# Fitting a minibinder to a RelE/ParE family toxin

How does a small protein grip a surface that mixes oily side chains with many positive charges? That is the problem posed by this site on a type II toxin-antitoxin system RelE/ParE family toxin from Sphingobacteriaceae.

Target sequence: MELKIKYSRIAFRDLKDIYQFISRDSVRYAKKEIDDIRYAIKKLRLHPYRGKVFEYSDDEFTRELVFKNYRIIYDIADNKTIIILTIHHHSRSLGRNSAIDI

Starting binder, 64 residues: MSKKEEILQEIDAKSYWLKFRIEFFVLDAFDFTENEEKEKKEVVEEIAKQREEIYELLIELEKQ

The predicted pose of the binder on its target:
Amino acid sequence: MELKIKYSRIAFRDLKDIYQFISRDSVRYAKKEIDDIRYAIKKLRLHPYRGKVFEYSDDEFTRELVFKNYRIIYDIADNKTIIILTIHHHSRSLGRNSAIDI
Amino acid sequence: MSKKEEILQEIDAKSYWLKFRIEFFVLDAFDFTENEEKEKKEVVEEIAKQREEIYELLIELEKQ
Repeated sequence: MELKIKYSRIAFRDLKDIYQFISRDSVRYAKKEIDDIRYAIKKLRLHPYRGKVFEYSDDEFTRELVFKNYRIIYDIADNKTIIILTIHHHSRSLGRNSAIDI
Repeated sequence: MSKKEEILQEIDAKSYWLKFRIEFFVLDAFDFTENEEKEKKEVVEEIAKQREEIYELLIELEKQ
């Protein structure tokens, strides 16, 4: 009873951005991080309601899965498909902390 | 780090992402919402561009 997972073009670009950001320091860690994110998403095939309802959506089928420093927003389109809409990296918050950038 | 080592790292990084993009296309893992035919063509063109970038890095590596 496994659902199909598809990624929006936005979510794929989000993965690319994550990969490129980490690759600046270590390509090896970037590869592992992408693999870890994909694995966390793959588990939704068996547990599609594991993420909580996304609070800013009108739709109870739009869900948020938190994994490490990522918020993965996805939609349960029907009883057959999960669509990954966006993947937000917490690094925006870290990059905006001026006390760290001194 | 030598220039040669920097080029090798960039080739490794780009090759990984190229493989990933091809995998998504082949396994029908993209959700194409507006114009499926156009969006598929765009992904194929992105793949071709990434291959060319890697080829140019291989040429640069040979000069080192």

All structures and binding changes here are computed, and none is confirmed by measurement. Each mutant is made from the incumbent, the best design so far, and compared with it. Edits are always to the binder.

## The first helix

Problem: Binder A13 touches target V27 and hydrogen-bonds through its backbone to target Y19. What does A13K do to predicted affinity?

Solution: It raises it, and the mutant becomes the incumbent. Lysine keeps both contacts and also lies against target Y19 and S23. Its long carbon chain probably covers surface that alanine cannot reach.

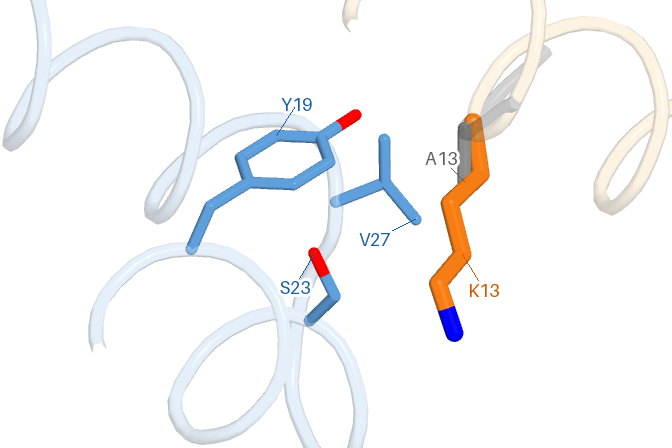
A13K beside target Y19, S23 and V27, with the old side chain gray, the new one orange and target residues blue. The close-ups each come from a single predicted structure, whose polar contacts are dashed; the text goes by what most predictions agree on, which may be fewer bonds.

Problem: Binder K13 rests on target Y19, S23 and V27, while binder Y16 meets target Y19 and K31 and hydrogen-bonds to D35. Would a K13R, Y16G mutant beat the incumbent?

Solution: Probably not; it is predicted to fall far short. Arginine stops packing against target Y19, and glycine only grazes the target. Losing the ring and loosening the helix are plausible causes, though neither edit is isolated.

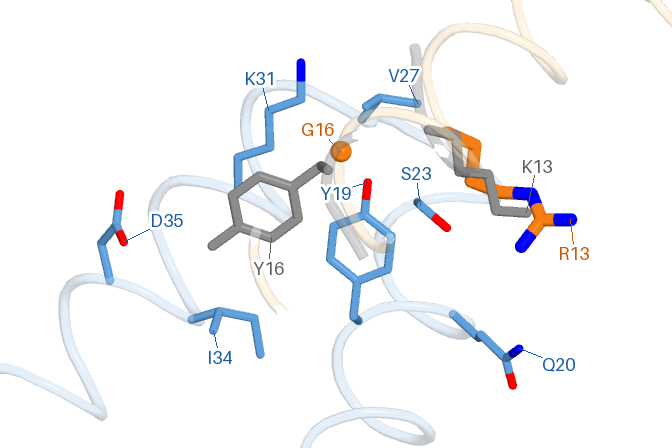
K13R and Y16G near target Y19, S23, V27, K31 and D35.

Problem: Binder F20 nestles among target F12, L15, I34 and R38. True or false: F20H binds about as well as the incumbent?

Solution: False; predicted binding is much worse. The model cannot place the mutant reliably. Polar histidine presumably suits this largely oily patch poorly.

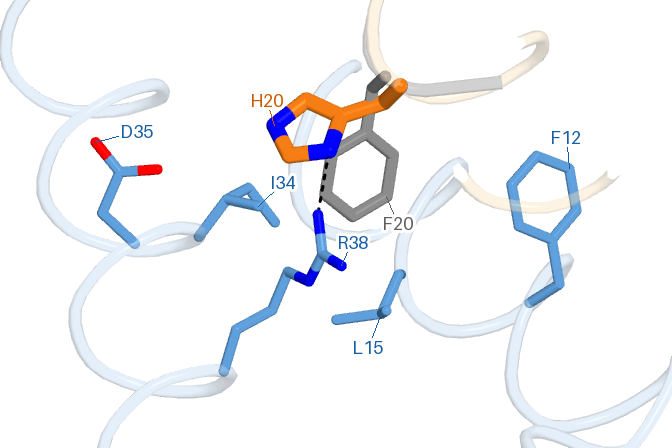
F20H with target F12, L15, I34 and R38.

## The loop and its flanking helices

Problem: Binder N35, in the loop, has no lasting target contact. How does N35D affect affinity?

Solution: The prediction leaves it about unchanged, so the incumbent stays. Aspartate makes no lasting contact either, and its charge is probably too distant to matter.

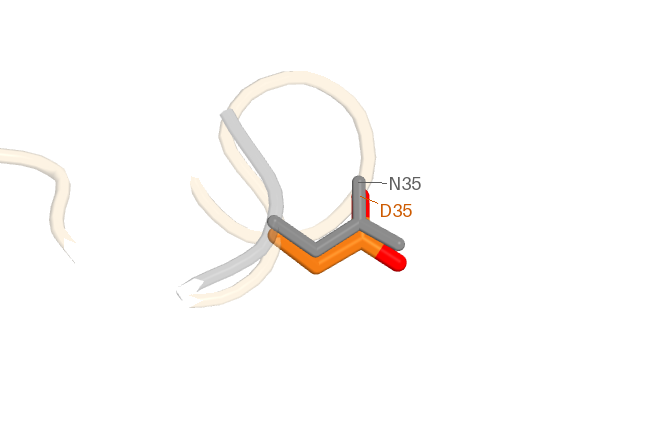
N35D, with no target residue near enough to draw.

Problem: Binder Y16 engages target Y19, K31 and D35, and binder E39 in the second helix brushes target R9. If built, would Y16Q with E39F outdo the incumbent?

Solution: Probably not; modelled binding is far weaker. Glutamine touches target V27 and K31 but misses Y19 and D35, while phenylalanine leans on target R9. The lost tyrosine contacts may be responsible, but both edits could contribute.

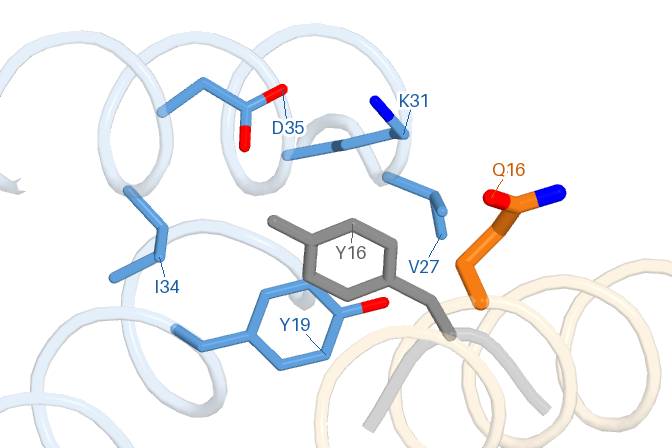
Y16Q among target Y19, V27, K31 and D35.

Problem: In the loop, binder D28 forms a salt bridge with target K6, and binder A29 shares a backbone hydrogen bond with target Y7. Is it true that D28Q with A29M matches the incumbent?

Solution: No; it is expected to bind far worse. Both interactions vanish, and binder F30 and D31 lose their contacts too. Together the edits seem to peel the loop off the target's strand.

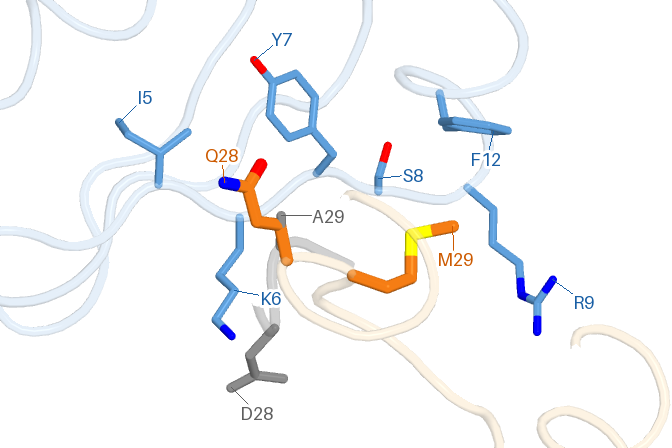
D28Q and A29M alongside target K6, Y7 and F12.

Problem: Binder E42, in the second helix, makes a salt bridge with target R9. What does E42W do to affinity?

Solution: It sharply reduces predicted affinity. Tryptophan rests against target R9 without pairing with its charge. The bulky ring may fit badly, but the contacts alone do not establish the cause.

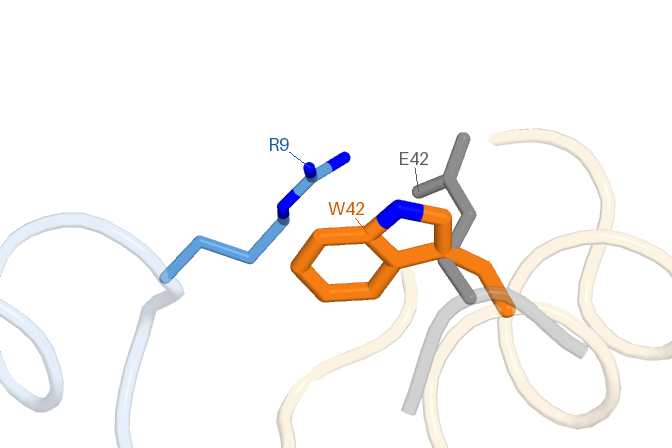
E42W next to target R9.

Problem: Binder Y16 reaches target Y19, K31 and D35. Would Y16N alone bind better than the incumbent?

Solution: Probably not; it trails badly in the prediction. Asparagine retains only target K31, and binder D12 loses its salt bridge to that lysine. Like glycine and glutamine, it apparently lacks the size to pack against target Y19 while reaching D35.

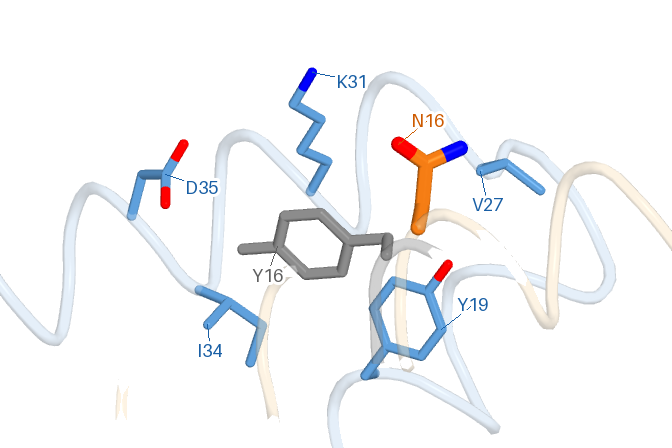
Y16N near target Y19, K31 and D35.

Problem: Binder F30 lies against target F12, and binder E39 skims target R9. True or false: F30N with E39M binds about as well as the incumbent?

Solution: False; computed binding is much poorer. No dependable bound arrangement emerges. Removing the aromatic contact may unsettle the loop, though E39M could share the blame.

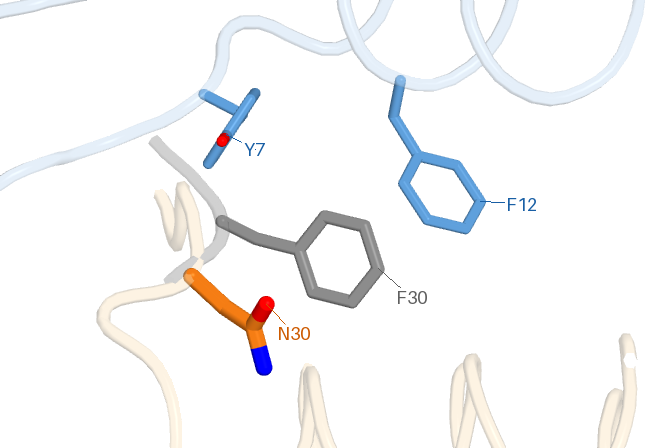
F30N with target Y7 and F12.

## Around target F12 and the strand

Problem: Binder F20 contacts target F12, L15, I34 and R38. Binder D31 touches target I83 and shares a backbone hydrogen bond with Y7. What do F20L and D31E do to affinity?

Solution: They raise predicted affinity, and both join K13 in the new incumbent. Leucine keeps target F12 and R38, glutamate adds packing against target K6, and binder F32 now meets target R9. Leucine preserves oily character and glutamate extends the loop's reach; either might explain the gain.

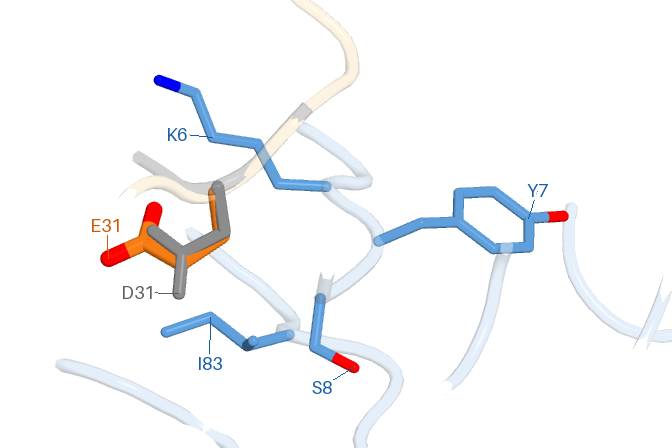
D31E beside target K6, Y7 and I83.

Problem: Binder F24, in the first helix, sits against target Y7 and F12. Would F24V beat the incumbent?

Solution: Probably not; it is predicted to bind much less well. Valine reaches only target F12, and binder D28 loses its salt bridge to target K6. The larger ring probably spans both target aromatics and positions the loop.

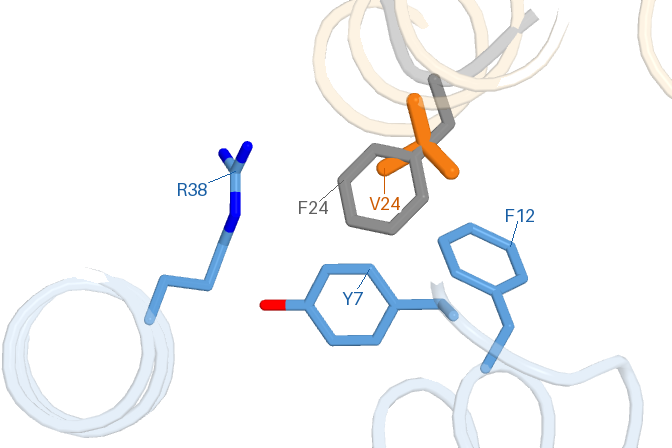
F24V with target Y7, F12 and R38.

Problem: Binder Q9, in the first helix, grazes target V27, and binder E31 contacts target K6, Y7 and I83. Is it true that Q9R with E31D ties with the incumbent?

Solution: Yes, they are predicted to bind about equally, and the incumbent stays. Arginine packs against target V27 and hydrogen-bonds to the backbone of S23, while aspartate gives up target K6. These changes may cancel, or each may matter little.

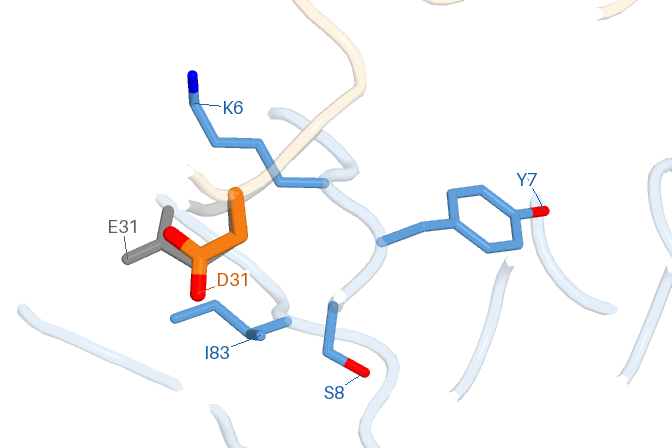
E31D near target K6, Y7 and I83.

Problem: Binder Q9 just reaches target V27, and binder E42 pairs with target R9. How do Q9W and E42R affect affinity?

Solution: Predicted affinity hardly moves, and neither is kept. Tryptophan covers target S23 and V27, while arginine brings a like charge against target R9. Added packing may offset repulsion, or the salt bridge may be worth little.

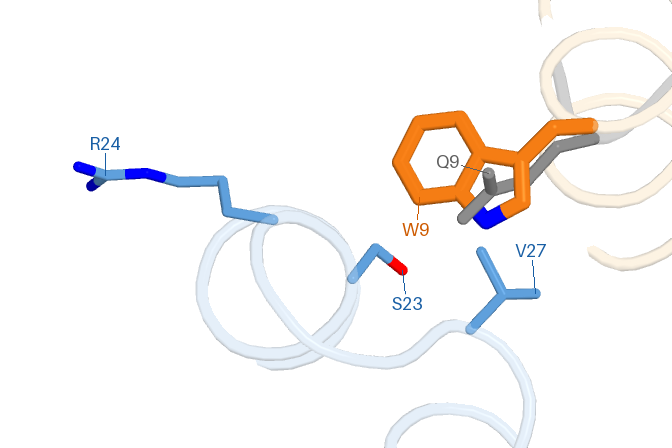
Q9W beside target S23, R24 and V27.

Problem: Binder D28 forms salt bridges with target K4 and K6, and binder F30 rests on target R9 and F12. Would D28N with F30L surpass the incumbent?

Solution: Probably not; it lags far behind in the model. Asparagine loses both salt bridges, leucine finds no stable contact, and binder A29 loses its backbone bond to target Y7. The loop likely depends on the charge, the ring or both.

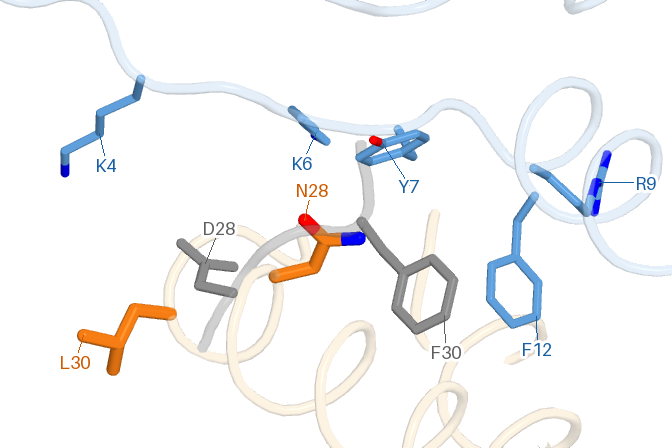
D28N and F30L with target K4, K6, Y7, R9 and F12.

## Helix contacts near target Y19 and R9

Problem: Binder K13 contacts target Y19, S23 and V27, and binder V43 in the second helix brushes target R9. True or false: K13P with V43I binds about as well as the incumbent?

Solution: False; predicted binding is far worse. Isoleucine packs against target R9, but proline keeps only packing with target Y19, and binder Y16 loses its hydrogen bond to target D35. Proline may distort the helix, although its effect is not isolated.

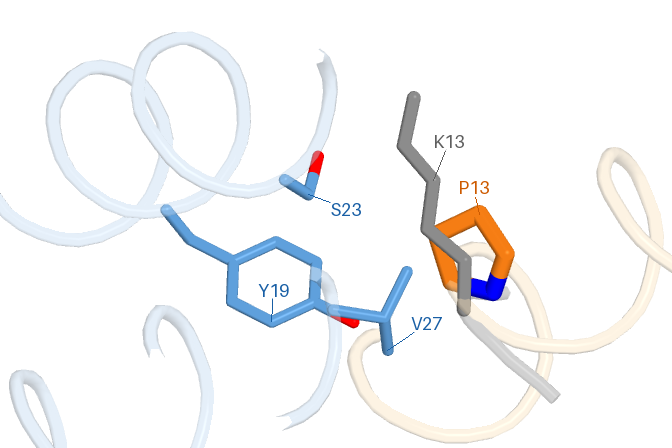
K13P near target Y19, S23 and V27.

Problem: Binder E42 has its salt bridge to target R9. What does E42D do to affinity?

Solution: It leaves computed affinity about the same, and the incumbent stands. The shorter aspartate makes no sustained target contact. The salt bridge therefore seems dispensable, which points to bulk as the trouble with E42W.

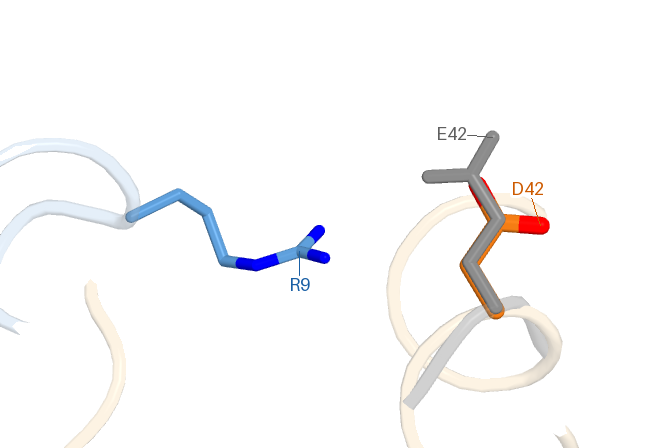
E42D next to target R9.

Problem: Binder E39 only skims target R9. Would E39D beat the incumbent?

Solution: Probably not; they are predicted to be even, so the edit is dropped. Aspartate also skims target R9, and shortening so marginal a contact probably costs little.

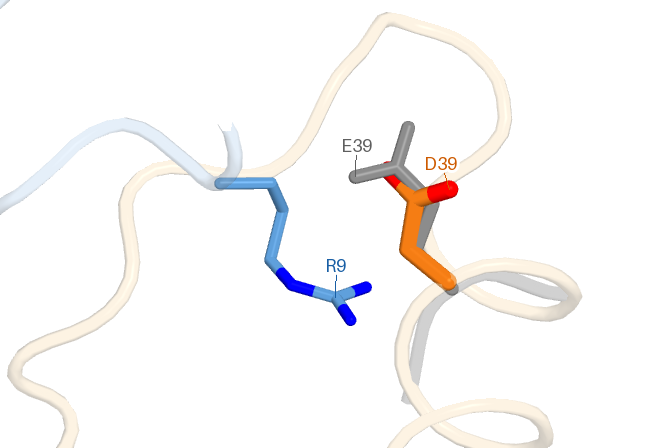
E39D beside target R9.

## What the target wants

The best design carries A13K, F20L and D31E, and is predicted to bind far better than the start, with a confidently modelled interface.

Final sequence: MSKKEEILQEIDKKSYWLKLRIEFFVLDAFEFTENEEKEKKEVVEEIAKQREEIYELLIELEKQ

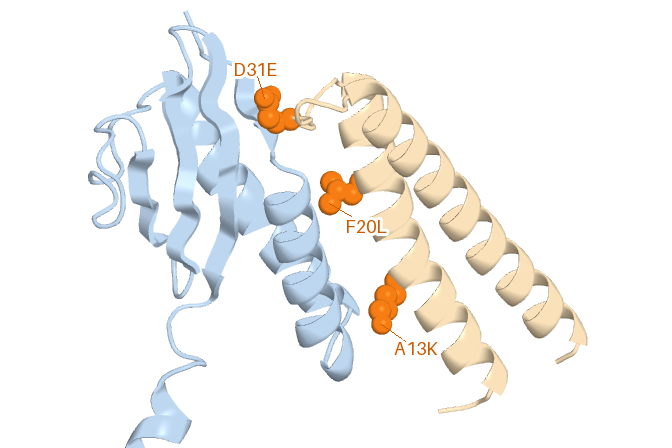
The final complex, with the target pale blue, the binder pale orange and side chains that differ from the start as orange spheres.

In the binder's first helix, the predictions favor lysine's long reach at 13, tyrosine at 16 to span target Y19 and D35, a hydrophobic residue at 20, and phenylalanine at 24 against target Y7 and F12. Binder W17 also packs broadly, and binder D12 and E23 pair with target K31 and R38, though none of these is varied.

In the loop, they favor keeping binder D28 by target K4 and K6, F30 against target F12, and the backbone bonds from positions 29 and 31 to target Y7. That evidence comes from paired edits. The binder's second helix tolerates shorter acids at 39 and 42.

The predictions argue against smaller residues at binder 16 or 24, histidine at 20, tryptophan at 42 and, less directly, proline at 13.